Interviewer: A lone cysteine sits among the greasy side chains of this site, on a site-specific integrase from Bacillaceae. The target sequence is: MSLIDEDNFLFKVFYTFVYLTGMRCGEMLALNWNDIDRSKREINVHKSLNYLNGEIVITEPKTKNSIRRVSINTKLIELLDQWREKQIYLFNKLDIKHHDEVHMFQYREKPPTKDIFSRRIRTICSKGDLEPIRLHDLRHSHVALLINQQEDHVTIKERLGHASIKTTIDVYGHLFPNKQQETADKFDSMF

The starting design is a 65-residue minibinder: MKEEKLEKRFENMEERVENSPISKEEKEELLEKIKEMAKVLKKNPSEGIYKILRAELFMIALEIS

This is the structural model for those sequences.
């Protein structure tokens, strides 16, 4: 909080969302509140948002492999609920009606662009005396988290919409303890 | 150089966590996470590891802000 303006709660929620879901930025920007299934704690990922010639373009993925449901934890739901309350307040000040088809990360008359979030990362890193990162690095960290939890690669690919994660797996597959050595070490306690 | 720079960042983040307004239990979790990050850095210094650890520091900074 002290390193981030109060207006930055959206950015905290957005980056936490990337880190905990691994979703592509365009997929997140396309989300509306109807895309959350609170009873199942799932996000329905089936759209992407881009700006082309200054106009919003919402598209379905070219392949059905990118359509998926992503499970989320209760902490993320709590953050989204807090943001929704602030979003309602902001919309009232802007005289914009709030409803379930409002974009989840919208805070003005139009949904935000990817550039807004990419630029804010640089500001946060500079002011916080942190090494620079990119928005995409948070998605890589999500993959690394899943590998550390020993999730199988099919499950990882399904969660990420079957994007090419080969480079991430190839680079990060050795970050975690040697599985074969861990298995062998367990035999020490058996004898 | 990159390894030393990142180790300095871990030390700085430990201090920031200790001084933050979060609960004692949250501090203990984050400090343990930073210790685990330092172990990963020593064991497998590479560009891929540096990117992950920088992102993890970013997330810790958000959590304590």
């Amino acid at each position: 909080m002290s390193l981030i303006d109060e207006d930055n709660f959206l950015f905290k929620v957005f980056y936490t969302f990337v880190y905990l879901t691994g979703m592509r930025c365009g997929e997140m920007l396309a989300l509306n509140w109807n895309d959350i299934d609170r009873s199942k704690r799932e996000i329905n990922v089936h759209k992407s948002l881009n700006y082309l010639n200054g106009e919003i373009v919402i598209t379905e993925p070219k392949t059905k492999n990118s359509i998926r449901r992503v499970s989320i934890n209760t902490k993320l739901i709590e953050l989204l609920d807090q943001w929704r309350e602030k979003q309602i307040y902001l919309f009232n000040k802007l005289d914009i009606k709030h409803h379930d088809e409002v974009h989840m990360f919208q805070y003005r008359e139009k949904p935000p662009t990817k550039d807004i979030f990419s630029r804010r990362i640089r500001t946060i890193c500079s002011k916080g005396d942190l090494e620079p990162i990119r928005l995409h690095d948070l998605r890589h960290s999500h993959v690394a988290l899943l590998i550390n939890q020993q999730e199988d690669h099919v499950t990882i690919k399904e969660r990420l919409g079957h994007a090419s994660i080969k480079t991430t797996i190839d680079v990060y597959g050795h970050l975690f303890p040697n599985k074969q050595q861990e298995t062998a070490d367990k035999f020490d306690s058996m004898f | 150089m990159k390894e030393e720079k990142l180790e300095k960042r871990f030390e700085n983040m430990e201090e920031r966590v200790e001084n933050s307004p979060i609960s004692k239990e949250e501090k203990e979790e984050l400090l343990e996470k930073i210790k685990e990050m330092a172990k990963v850095l020593k064991k497998n210094p590479s560009e891929g590891i540096y990117k992950i650890l920088r992102a993890e520091l970013f997330m810790i900074a958000l959590e304590i802000s």

What are we judging it on?

Designer: Predictions alone: every structure and outcome here is computed rather than measured. The binder's third helix lies across the target's Tyr15, Tyr19, Ile124, Cys125 and Leu138, while its first helix meets the loop around Asp129. Each variant is compared with the working design, the best so far.

Interviewer: Does Phe58Trp+Met59Val in the binder leave binding intact?

Designer: No, predicted binding is severely impaired. Both positions are on the third helix. Tryptophan keeps most of phenylalanine's hydrophobic pocket, trading the target's Cys125 for Leu130. The short valine retains the target's Tyr19 but loses Thr16 and Leu138. Either substitution could be responsible.

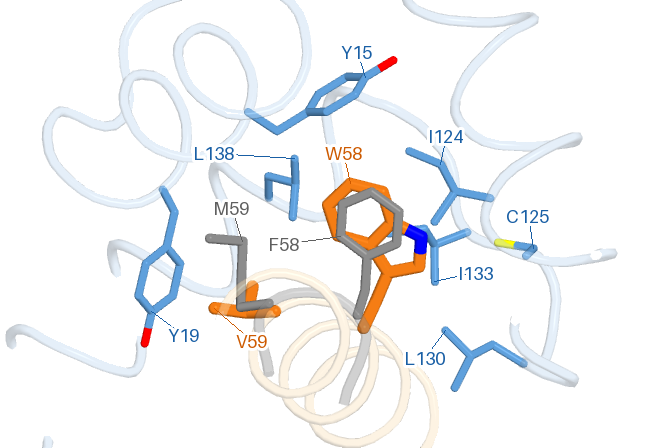
Phe58Trp+Met59Val near the target's Tyr19, Cys125 and Leu138, with old side chains gray, new ones orange and target residues blue. Throughout, dashed lines are the polar contacts of just the one model drawn; the discussion ignores those that don't recur across predictions.

Interviewer: What does Phe58Met+Leu62Asp do to affinity?

Designer: It sharply reduces predicted affinity. The binder has no reliable placement, so I can't describe new contacts. Phe58 and Leu62 both lie against the target's Tyr15, and removing a ring while adding a charge plausibly spoils that nonpolar patch.

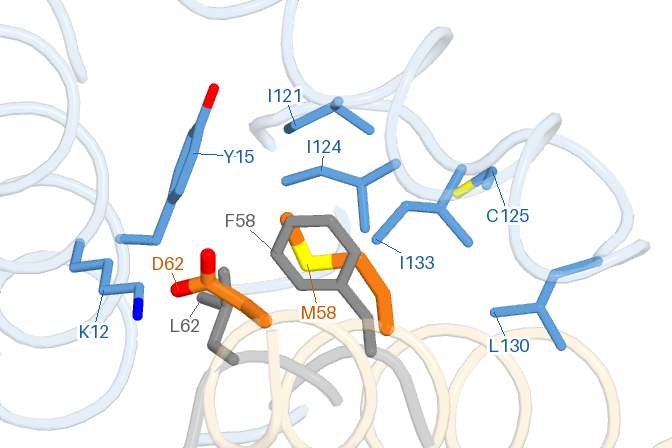
Phe58Met+Leu62Asp with the target's Lys12, Tyr15 and Ile124.

Interviewer: Would Ala61Tyr make the binder better?

Designer: Probably, yes; predicted binding improves. This third-helix alanine only grazes the target's Leu130, whereas tyrosine rests against Ile124, Gly128 and Leu130. The binder's Phe58 now meets Leu130 too. The ring seems to cover hydrophobic surface that alanine cannot reach. Tyr61 joins the working design.

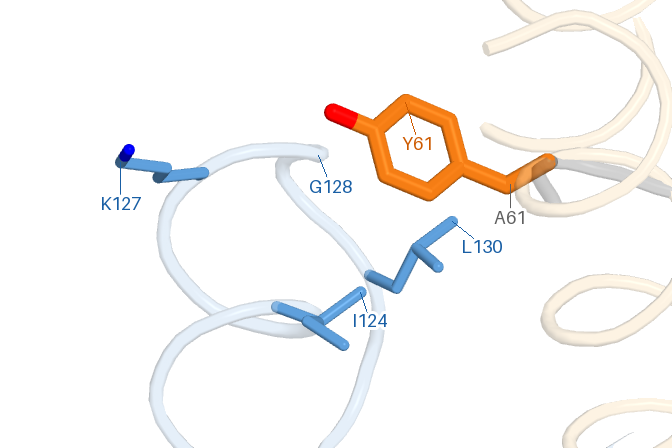
Ala61Tyr with the target's Ile124, Gly128 and Leu130.

Interviewer: Does Phe58Trp on its own make this a weaker binder?

Designer: Yes, weaker in the prediction. Tryptophan again loses the target's Cys125. Nearby, the binder's Met59 leaves the target's Thr16, and Leu62 loses its backbone hydrogen bond to Lys12. New hydrogen bonds elsewhere don't compensate. I infer that the larger ring fits the pocket less well and shifts its neighbors.

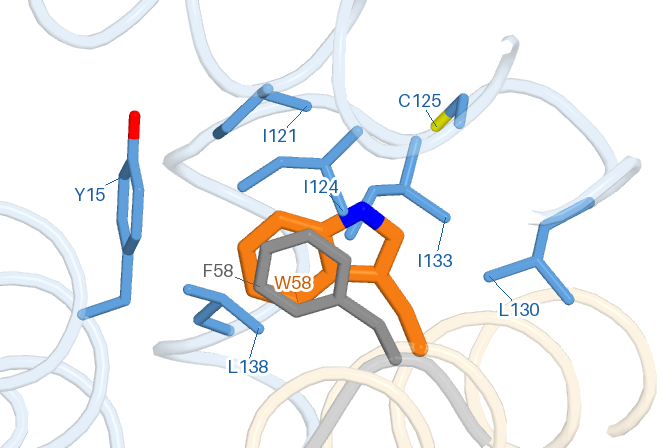
Phe58Trp with the target's Tyr15, Cys125 and Leu138.

Interviewer: Is binding impaired by Arg16Ile+Glu63Ala?

Designer: No, it's expected to be preserved. Isoleucine, on the first helix, gives up arginine's hydrogen bond to the target's Gly128 backbone. Alanine, near the end of the third, gives up a salt bridge to the target's Lys75. A new hydrogen bond from the binder's Asn12 to the target's Asp129 may offset some of that. The working design stays.

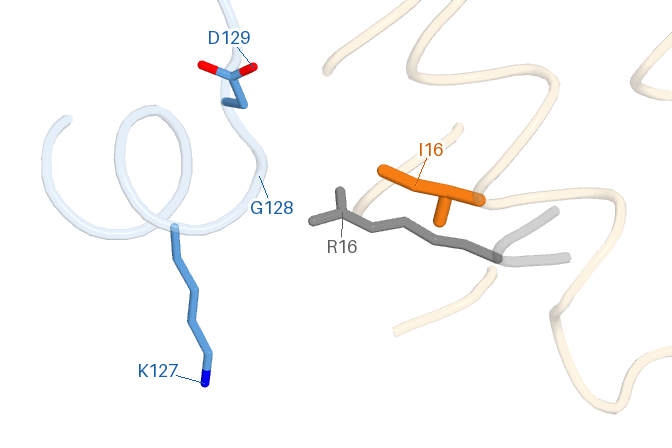
Arg16Ile beside the target's Lys127, Gly128 and Asp129.

Interviewer: Does binding survive Glu56Arg?

Designer: Yes, essentially untouched in the model. This third-helix glutamate packs against the target's Tyr19 and hydrogen-bonds to it, while arginine merely brushes Tyr19 and Leu145. Since even reversing the charge is tolerated, that bond looks dispensable.

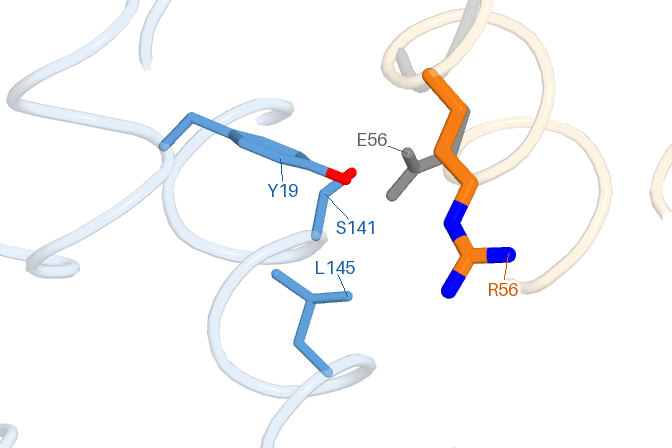
Glu56Arg with the target's Tyr19, Ser141 and Leu145.

Interviewer: How does Met13Leu+Arg16Gly affect affinity?

Designer: It lowers the computed affinity. Met13 lightly touches the target's Leu130 and Arg16 bonds to Gly128, but neither replacement holds a contact. Losing the Gly128 bond was tolerated with isoleucine, so I suspect something else: glycine may destabilize the first helix, or leucine may pack differently within the binder.

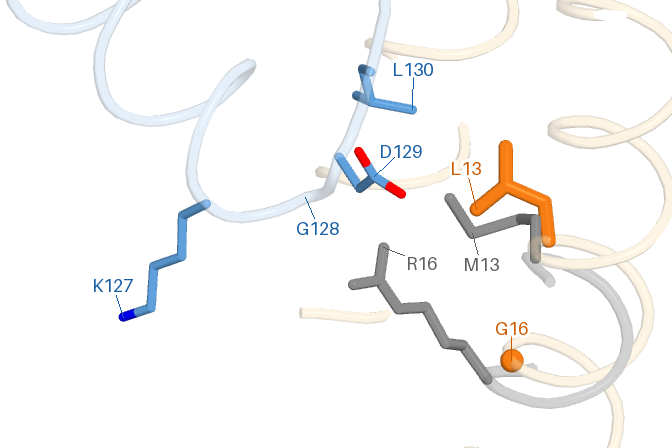
Met13Leu+Arg16Gly near the target's Gly128, Asp129 and Leu130.

Interviewer: Would Asn12Asp+Gly48Lys be an improvement?

Designer: Probably not; predicted binding looks unchanged. On the first helix, aspartate turns a faint contact with the target's Asp129 into a close pairing of like charges. On the third, glycine skims the target's Val171 and Tyr172, and lysine finds no lasting partner. Both may be peripheral enough to tolerate a charge.

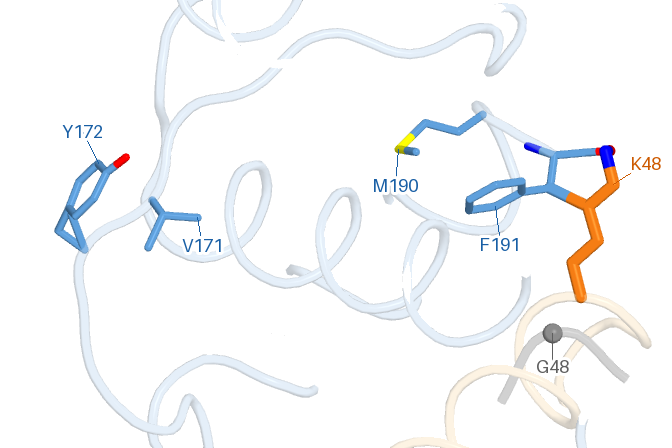
Gly48Lys near the target's Val171 and Tyr172.

Interviewer: Does Arg9Lys+Glu56Asp weaken the binder?

Designer: Not weaker; it's predicted to be stronger, in fact. Lysine, on the first helix, keeps arginine's salt bridge and backbone hydrogen bond to the target's Asp129. It gives up Leu130 and touches Glu131 without the former salt bridge. Aspartate still hydrogen-bonds to the target's Tyr19, though the packing there goes. The binder's Met59 gains the target's Tyr15, but that also happened with Glu56Arg, without benefit. The contacts don't explain the gain, and neither substitution can claim it alone. Both enter the working design.

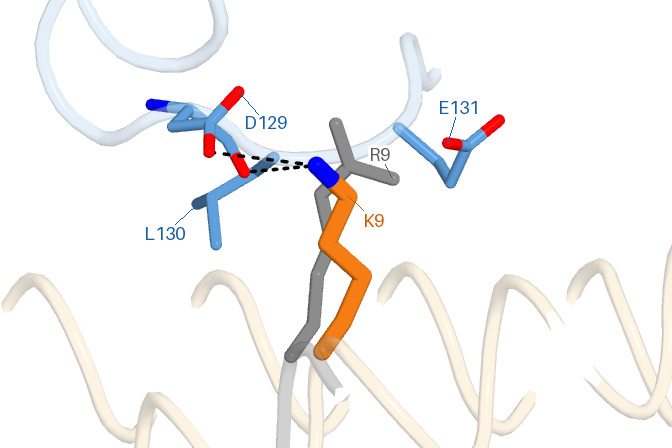
Arg9Lys with the target's Asp129, Leu130 and Glu131.

Interviewer: Does binding suffer with Ile52Leu+Phe58Met?

Designer: Yes, it's impaired in the prediction. Leucine, on the third helix, keeps the target's Ala144 and Tyr172, but replaces a backbone hydrogen bond to Ser141 with simple packing. Methionine reaches most of phenylalanine's pocket but misses the target's Leu138. A flexible chain may fill that space less well than a flat ring, though leucine could share the blame.

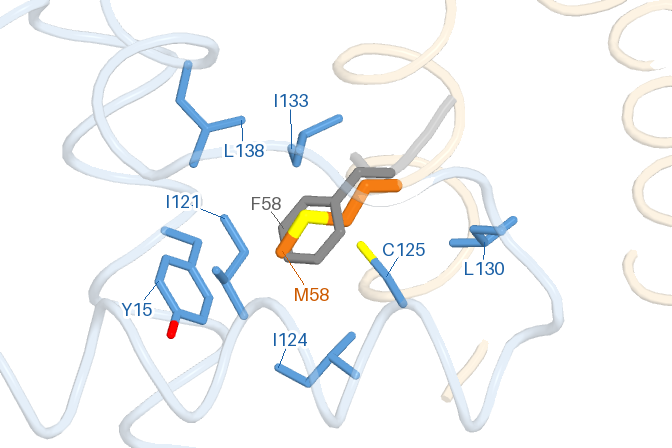
Phe58Met with the target's Tyr15, Ile124 and Leu138.

Interviewer: Does Arg16Gln leave binding intact?

Designer: Yes, predicted binding hardly moves. Glutamine packs less against the target's Gly128 but still hydrogen-bonds to its backbone, and the binder's Asn12 bonds to the target's Asp129. Position 16 apparently needs no positive charge. The working design keeps arginine.

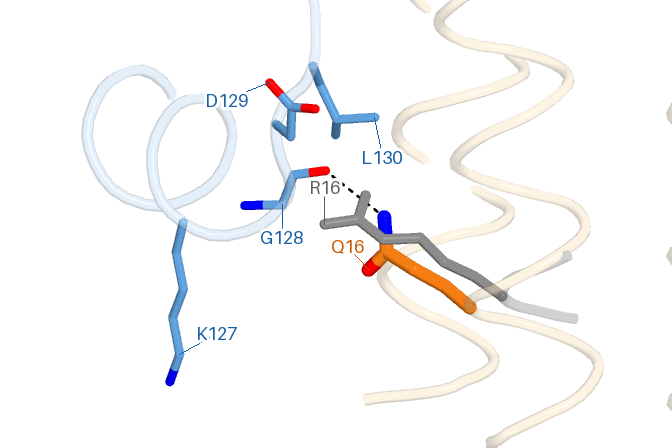
Arg16Gln with the target's Gly128 and Asp129.

Interviewer: What happens to affinity with Glu36Gln?

Designer: The model leaves it about where it is. Position 36 is on the second helix, and neither side chain has a steady hold on the target, so removing the charge has little to act on.

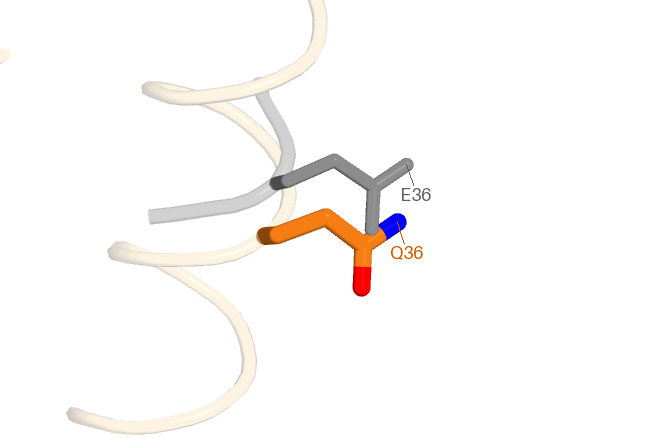
Glu36Gln, with no target residue near enough to draw.

Interviewer: Would Leu57Ile+Tyr61Glu make a better binder?

Designer: Probably not; the prediction is far worse. Isoleucine still meets the target's Leu130, as leucine does, but glutamate loses tyrosine's whole patch of Ile124, Gly128 and Leu130. The loop contacts also rearrange, with the binder's Lys5 losing its salt bridge to the target's Glu131. A carboxylate is a poor match for greasy surface beside an acidic loop, making it the likelier cause, though it isn't isolated.

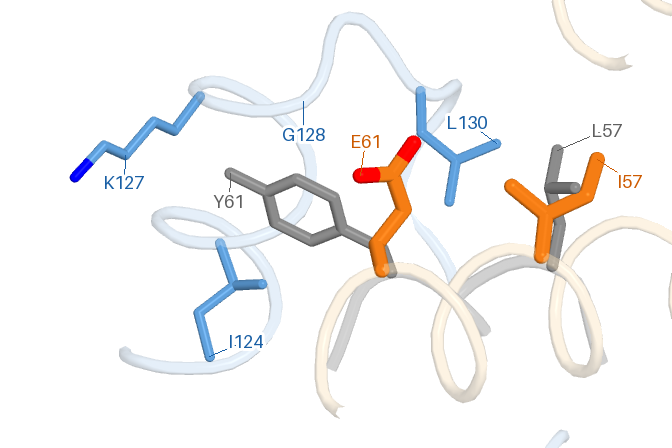
Leu57Ile+Tyr61Glu with the target's Ile124, Gly128 and Leu130.

Interviewer: Is the binder weaker with Met59Arg+Leu62Pro?

Designer: Yes, it's predicted to be much weaker, and no dependable binding arrangement emerges. Met59 lies against the target's Tyr15, Thr16, Tyr19 and Leu138, while Leu62 covers Tyr15 and Ile124 and bonds through its backbone to Lys12. Arginine would push charge into that largely nonpolar surface, and proline could distort the helix. Either might be enough.

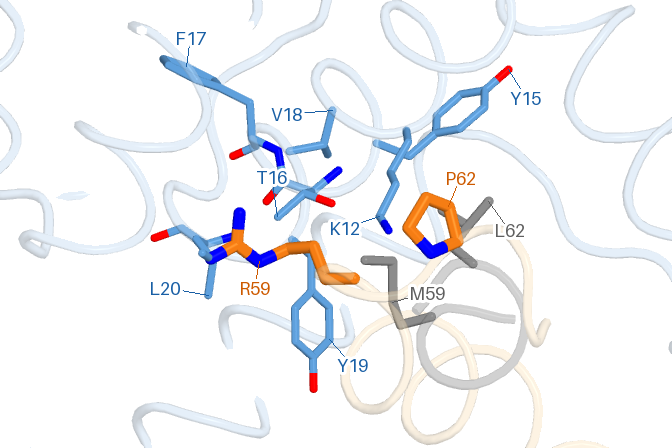
Met59Arg+Leu62Pro laid onto the earlier design's pose, near the target's Lys12, Tyr15 and Tyr19.

Interviewer: Is binding impaired by Glu7Phe+Lys51Arg?

Designer: No, computed binding holds level. Position 7, on the first helix, has no stable target contact before or after. On the third helix, Lys51 only grazes the target's Asp137, and arginine sits near the similarly charged Arg134. Neither substitution finds a useful partner.

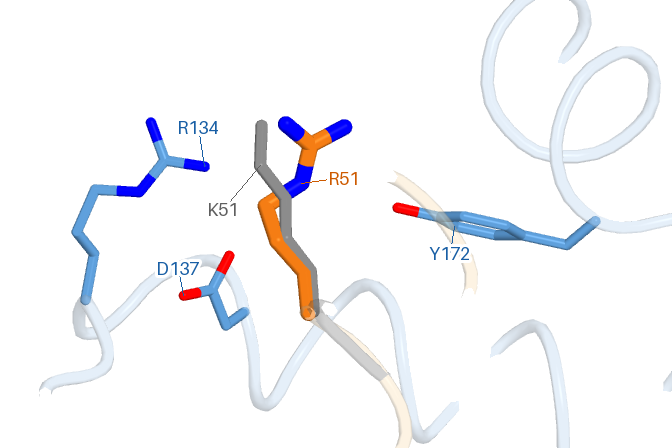
Lys51Arg with the target's Arg134, Asp137 and Tyr172.

Interviewer: Does binding hold up with Glu36Gln+Met59Ile?

Designer: Yes, it's essentially the same in the model. Gln36 again stays clear of the target. Isoleucine loses the target's Tyr15 and Thr16 but keeps Tyr19 and Leu138, which may be enough. The binder's Asp56 loses its bond to the target's Tyr19, while its Ile52 and Leu62 gain packing against His140 and Lys12, respectively. Neither substitution is carried forward.

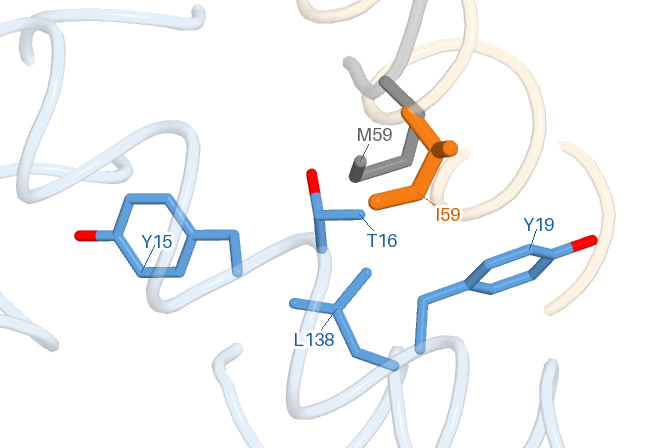
Met59Ile with the target's Tyr15, Thr16, Tyr19 and Leu138.

Interviewer: Which design comes out best overall?

Designer: The one carrying Arg9Lys+Glu56Asp+Ala61Tyr, which is predicted to bind better than the start, with a confidently modelled interface. Its sequence is: MKEEKLEKKFENMEERVENSPISKEEKEELLEKIKEMAKVLKKNPSEGIYKILRADLFMIYLEIS

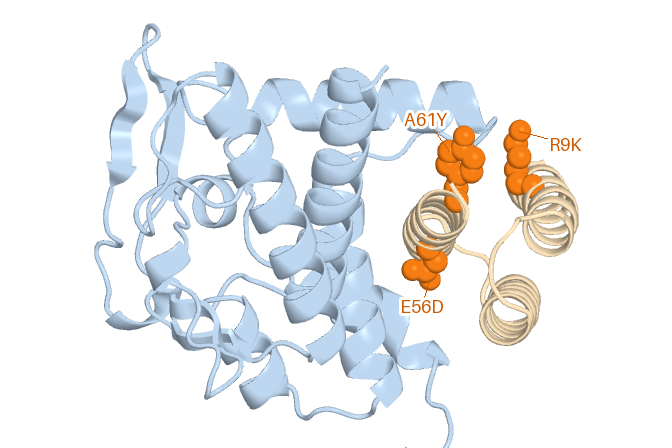
The final complex, with the target pale blue, the binder pale orange and side chains that differ from the start as orange spheres.

Interviewer: So what does this target want from a binder?

Designer: The predictions favor a hydrophobic face on the third helix. Phenylalanine at 58 suits the pocket formed by the target's Tyr15, Ile121, Ile124, Cys125, Leu130, Ile133 and Leu138, and tyrosine at 61 extends the cover over Ile124 and Leu130. Beside them, the models favor leucine at 62 and a nonpolar side chain at 59 that reaches the target's Tyr19 and Leu138, such as methionine or isoleucine.

Around that core, they favor the binder's Lys9, facing the target's acidic Asp129 loop, together with Asp56 near the target's Tyr19. Binder positions 7, 36 and 51 look permissive, and 16 accepts glutamine or isoleucine.

They disfavor tryptophan at 58. On the evidence of paired substitutions, I would also avoid methionine there, valine at 59, charges at 59, 61 or 62, and helix-breaking residues such as glycine at 16 or proline at 62.